Student: The target is a GntR family transcriptional regulator from Bacillota: MFQVDIRSRIPIYEQMYENIRRLILEGHIKEDEQLPSIRELASLLTVNPNTILKAFKQLEQDGYIYALQGRGNFAKKLDVVYRNQEIEGVKKKLKETILEAKLLNIPIETLMDLLKDAYKRGGNQ

The starting binder is a nanobody, numbered sequentially: DVQLVESGGGLVQPGGSLRLSCAASESIDKLELMAWYRQGPGEQRELVAVIASKYFINYADSVKGRFTISRDNAKNMVYLLMSNLRPEDTAVYYCNRKKKEPWGQGTQVTVSS

In silico complex, binder last:
Amino acid sequence: MFQVDIRSRIPIYEQMYENIRRLILEGHIKEDEQLPSIRELASLLTVNPNTILKAFKQLEQDGYIYALQGRGNFAKKLDVVYRNQEIEGVKKKLKETILEAKLLNIPIETLMDLLKDAYKRGGNQ
Amino acid sequence: DVQLVESGGGLVQPGGSLRLSCAASESIDKLELMAWYRQGPGEQRELVAVIASKYFINYADSVKGRFTISRDNAKNMVYLLMSNLRPEDTAVYYCNRKKKEPWGQGTQVTVSS
């Protein structure tokens, strides 16, 4: 669900960026699906259109949307290379955490059980 | 011009639920903002909820977590599911395209013991 909190310390444009990015990555907004216009989103949220424009420019720069002049903004096909880079980032963080667990002498069996429980719990969500 | 007709209002006890419907006479652009407003006795009309699409929705603070706006573009319908209703929700509810006039007749919601 798209949510913006005007009382948050996080700037509205950053909230918009992250919410739209998440909706695209999670597959809720499909490839080539048209997004609401900058003016519609500004009216929806009662914010300055330049705030929306800033978020859309960043989304376009980061490869999540594309603009067609006179037609609007659209969700971009997720790049396989980009997804692989995200996966490698997660693997790196996991490896670092595993090394810390080894320093604490956490048995491998305990780590394996944690992993199985996490996937089981995630699969139920 | 598109005609919008509100329905589904009624008398309900506090804590109850109602679903309001808004029927459009013709297709509305799937990304055009559709909204519910309300006007209580002697009060100004206030925005309750606005929807551009399934994931692009905003609510007035007074109704967040209790009301759900949705739309069905295939049926030319906009809905407002109201739950955990309070006496202060008593009002005539109007459906409109956020940027457009005129207003329809509305549908009365009364929350009373």

How does it sit?

Tutor: Its CDR2 residue Phe56 nestles among the target's Phe2, Ile20, Ile29, Leu35, Pro36 and Leu41. The binder's Leu33, Val50 and Asn58 gather around target Leu44, while its Tyr55 hydrogen-bonds to target His28 and its Lys98 to target Ser43. All structures and binding effects here are computed predictions, not measurements.

Student: The first trial pairs L31A with I51F. Binder Leu31 rests on target Gln34 and Pro36, while Ile51 grazes target Leu44. What happens?

Tutor: It ranks far lower than the reference, our best design so far, and has no reliable pose. Lost packing or added bulk could be responsible.

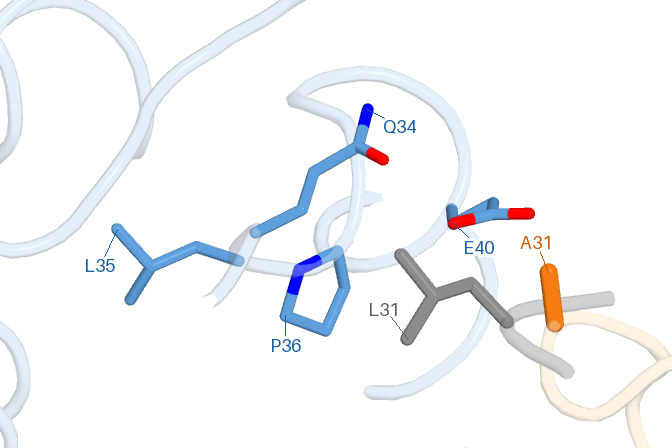
L31A beside target Gln34, Leu35, Pro36 and Glu40, with the old side chain gray, the new orange and the target blue. In every panel, a dashed line is a polar contact in that particular model; the text follows the consensus of the predictions, so the two can differ.

Student: And L33A with I57T? Leu33 lies against target Glu40, Ser43 and Leu44; Ile57 brushes target Phe2 and Leu44.

Tutor: Expect a much weaker binder, with no dependable placement. Alanine may leave a gap, though the replacements aren't separated.

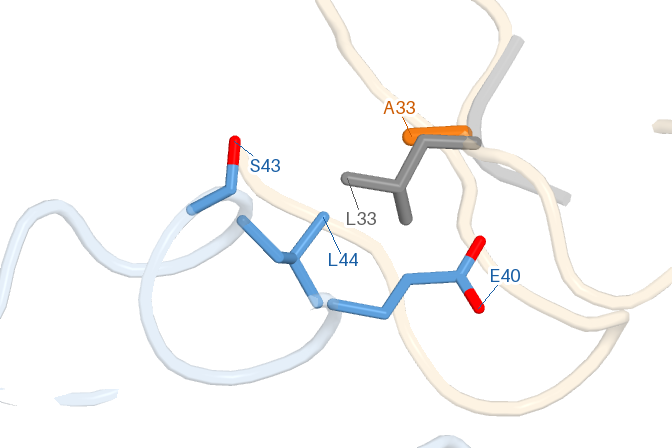
L33A with target Glu40, Ser43 and Leu44.

Student: What about E32W, where the glutamate only skims target Glu40?

Tutor: It is expected to reduce affinity sharply. No convincing pose emerges; perhaps tryptophan is too bulky here or reshapes CDR1.

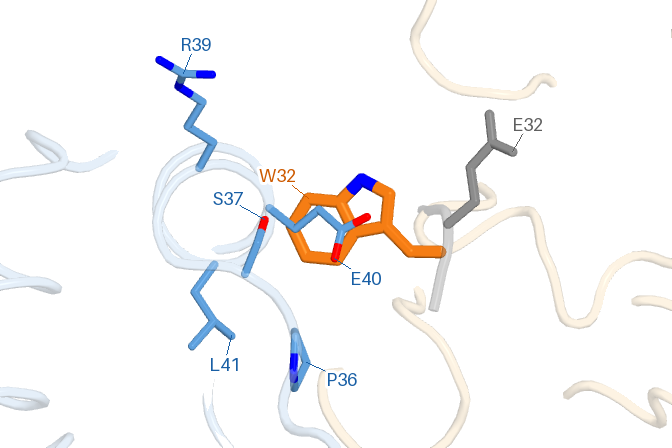
E32W, laid onto the earlier pose, near target Pro36, Arg39 and Glu40.

Student: L33P replaces the leucine on target Glu40, Ser43 and Leu44. How does it fare?

Tutor: It ranks far lower, without a settled pose. Proline lacks leucine's reach and may also strain the backbone.

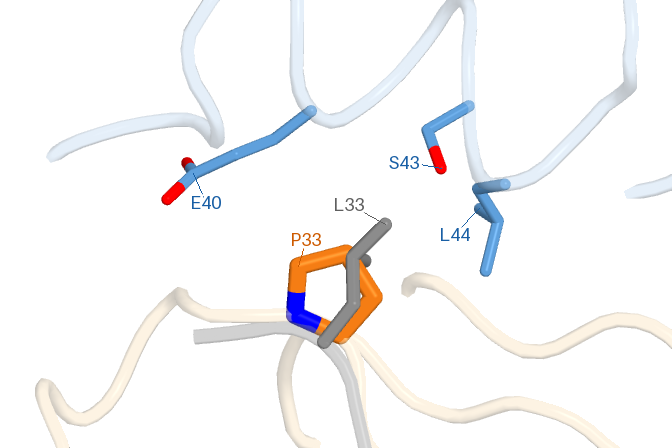
L33P with target Glu40, Ser43 and Leu44.

Student: Suppose L33Q changes that leucine while I57N changes the light contact with target Phe2 and Leu44?

Tutor: A much weaker binder is expected, and its position is uncertain. Both swap hydrocarbon for polar amides, which may suit target Leu44 poorly.

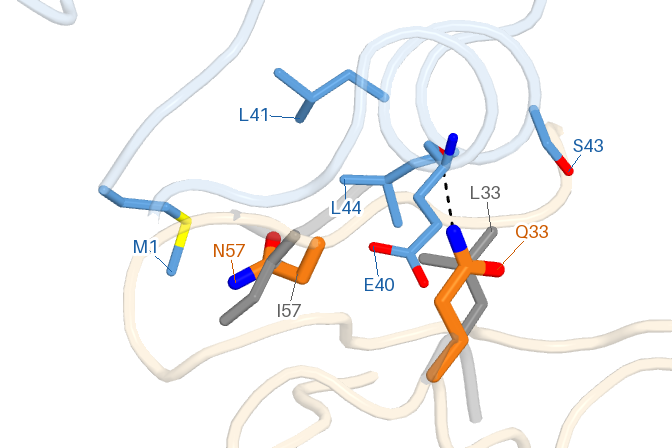
L33Q and I57N near target Met1, Glu40, Ser43 and Leu44.

Student: What does L31F do to the leucine's contact with target Gln34 and Pro36?

Tutor: It is expected to enhance affinity and becomes the reference. Phe31 keeps both partners and adds target Leu35 and Glu40. The broader ring apparently outweighs losses elsewhere: binder Leu33 leaves Glu40, Ala52 leaves Pro36, and Lys98 loses one hydrogen bond to Ser43.

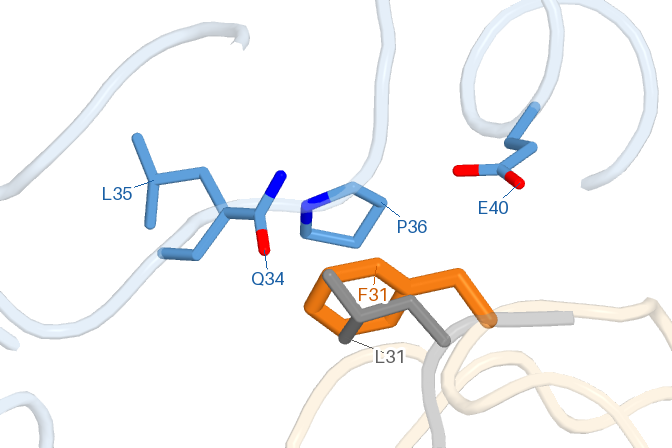
L31F against target Gln34, Leu35, Pro36 and Glu40.

Student: How about F56I with N58Q? Phe56 fills the target's hydrophobic patch, and Asn58 touches target Leu44 and hydrogen-bonds to its backbone.

Tutor: The pair ranks far lower and yields no trustworthy pose. Isoleucine may underfill the patch, or the longer glutamine may misplace the amide.

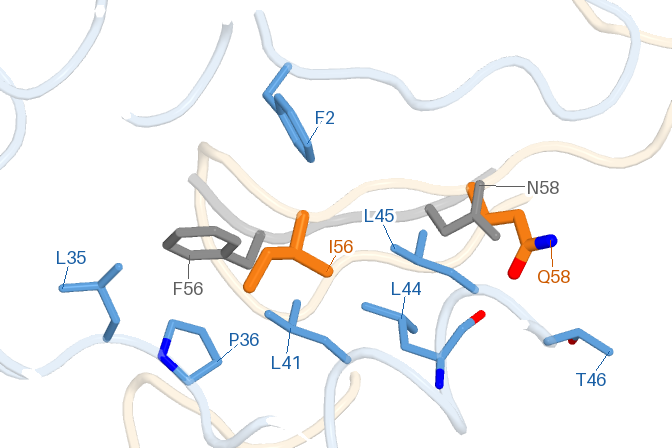
F56I and N58Q near target Phe2, Leu35, Leu41 and Leu44.

Student: And I51Y with F56P, changing the slight touch on target Leu44 and that same ring?

Tutor: Expected affinity falls steeply, with no clear pose. Proline removes the ring and constrains CDR2, although tyrosine could contribute too.

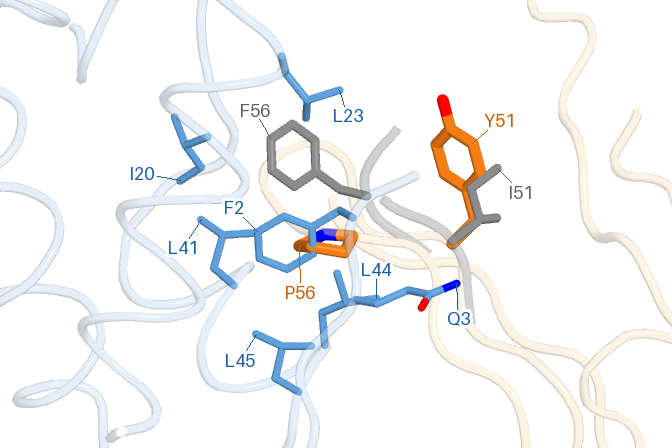
F56P and I51Y, laid onto the earlier pose, near target Phe2, Ile20, Leu41 and Leu44.

Student: What of N58I with K99R? Asn58 bonds to target Leu44's backbone; Lys99 hardly reaches target Ser43.

Tutor: This trial ranks lower. Ile58 contacts target Leu44 and Leu45 but cannot make the side-chain hydrogen bond, and Arg99 finds no lasting partner. Binder Tyr55 also loses its bond to His28. The missing bonds plausibly matter, but neither replacement is isolated.

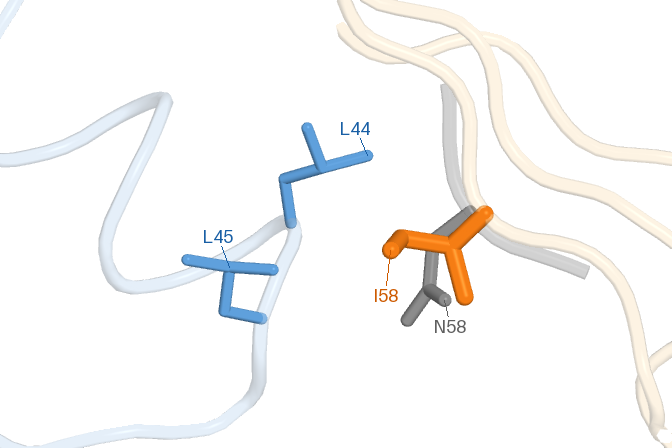
N58I beside target Leu44 and Leu45.

Student: And I57F alone, where isoleucine brushes target Phe2 and Leu44?

Tutor: It is expected to reduce affinity. Phe57 settles against target Met1, while the bond from binder Tyr55 to His28 disappears. The ring may nudge CDR2 out of position.

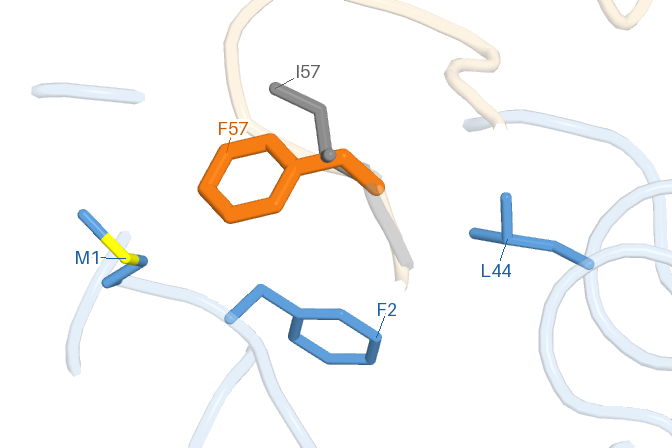
I57F near target Met1, Phe2 and Leu44.

Student: F31H changes the ring covering target Gln34, Leu35, Pro36 and Glu40. What follows?

Tutor: We expect a weaker binder. His31 keeps only Gln34, although binder Leu33 regains Glu40. A smaller, more polar ring probably covers this surface less well.

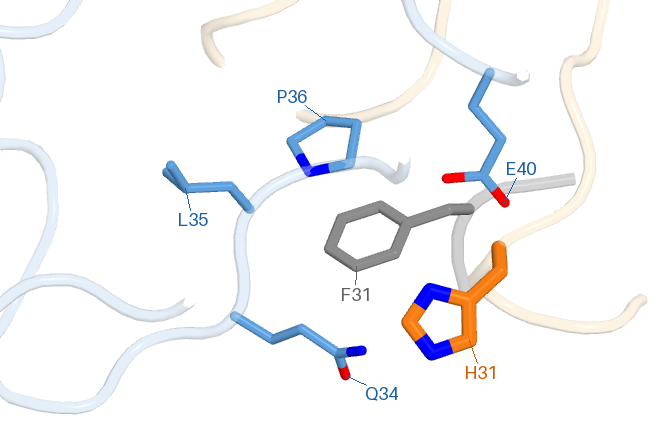
F31H with target Gln34, Leu35, Pro36 and Glu40.

Student: What if F31I replaces that phenylalanine, alongside Y55S? Tyr55 leans on target Leu23 and His28, hydrogen-bonding to the histidine.

Tutor: That ranks far lower, with no credible pose. Two aromatic contacts go at once, so either could account for it.

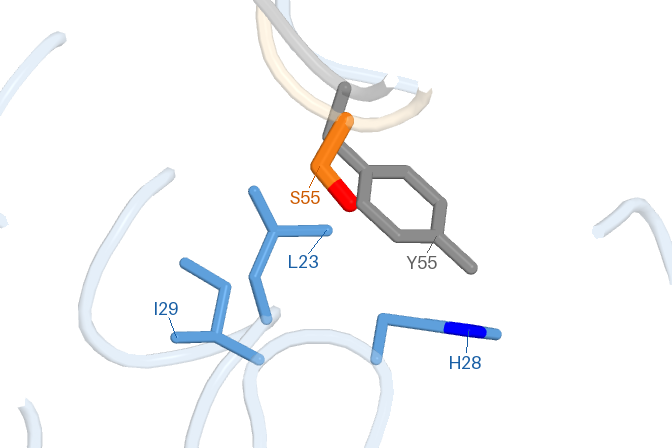
Y55S near target Leu23, His28 and Ile29.

Student: And L33I with F56I? Leu33 now touches target Ser43 and Leu44, and Phe56 still occupies the hydrophobic patch.

Tutor: A large reduction in affinity is expected, and the placement is unresolved. Both positions stay hydrophobic, suggesting that shape matters at one or both.

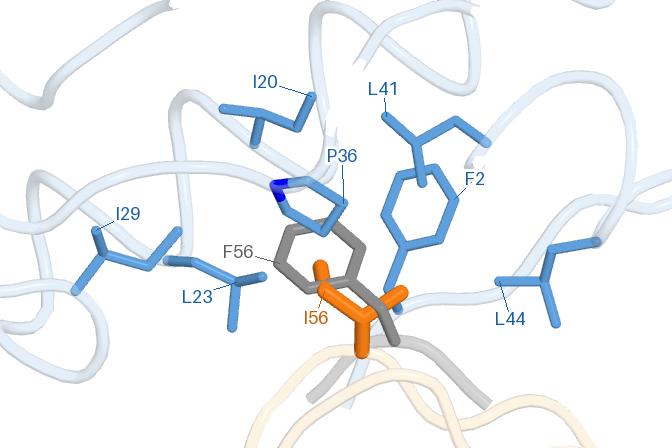
F56I among target Phe2, Ile20, Ile29, Pro36 and Leu41.

Student: What about K99G, removing the lysine that grazes target Ser43?

Tutor: It ranks higher and joins L31F in the reference. Gly99 has no persistent target contact, so contacts don't explain the gain. Glycine might let CDR3 relax.

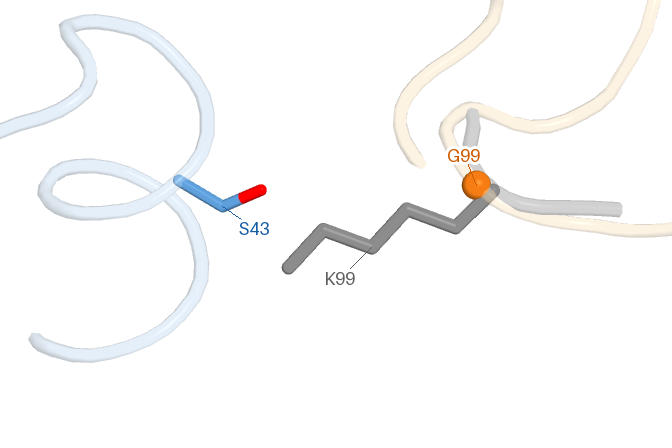
K99G near target Ser43.

Student: And N58F, replacing the asparagine bonded to target Leu44's backbone?

Tutor: It is expected to be a weaker binder. Phe58 still touches Leu44 but gives up the hydrogen bond, and a new bond from binder Lys98 to target Thr46 apparently doesn't compensate.

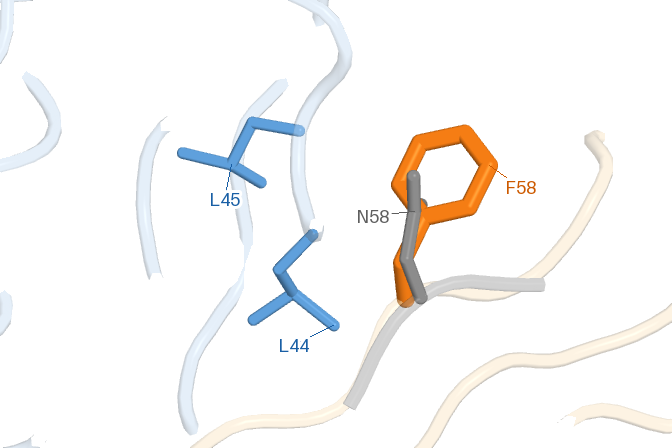
N58F beside target Leu44 and Leu45.

Student: How does I28F with I57T fare? Binder Ile28 has no regular target contact; Ile57 skims target Met1, Phe2, Gln3 and Leu44.

Tutor: The pair is expected to enhance affinity and is carried forward. Phe28 makes no lasting contact either, Thr57 lightly touches Met1, Phe2 and Leu44, and binder Tyr55 loses its backbone bond to target Phe2. These contacts explain no gain, and neither replacement can take sole credit. Still, threonine is tolerated here, which points toward L33A as the trouble in their earlier pairing.

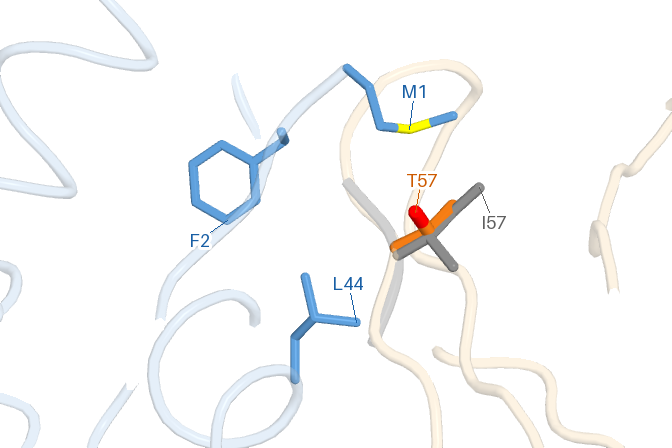
I57T near target Met1, Phe2 and Leu44.

Student: Which design is best overall?

Tutor: The one carrying I28F, L31F, I57T and K99G. It ranks far higher than the start, with moderate confidence in its modelled interface, which also includes a salt bridge from binder Asp61 to target Arg7.

Its sequence is: DVQLVESGGGLVQPGGSLRLSCAASESFDKFELMAWYRQGPGEQRELVAVIASKYFTNYADSVKGRFTISRDNAKNMVYLLMSNLRPEDTAVYYCNRKGKEPWGQGTQVTVSS

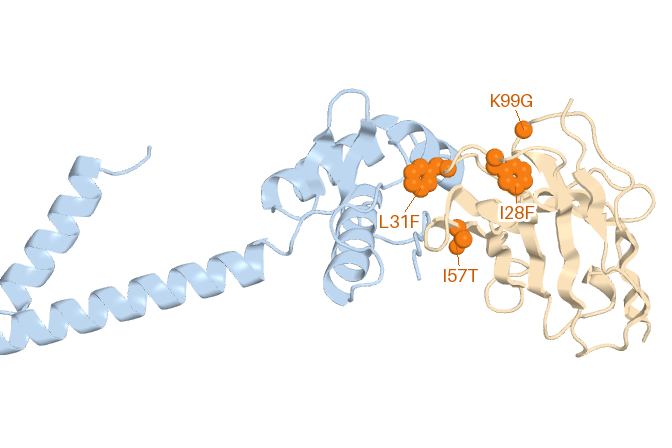
The final complex, target pale blue and binder pale orange, with side chains changed from the start as orange spheres.

Student: So what does this target want from a binder?

Tutor: The predictions favor phenylalanine at binder position 31, spanning target Gln34 to Pro36 and Glu40, and leucine at 33 against target Ser43 and Leu44. They favor keeping Phe56 in the hydrophobic patch and Tyr55 on target Leu23 and His28, though those two were only replaced in pairs. Position 58 seems to need a short polar side chain, asparagine, to bond with target Leu44's backbone. At the margins, glycine suits 99, and Thr57 works alongside Phe28. The predictions disfavor histidine at 31, tryptophan at 32, proline at 33, phenylalanine at 57, and trading the hydrogen bond at 58 for hydrophobic bulk.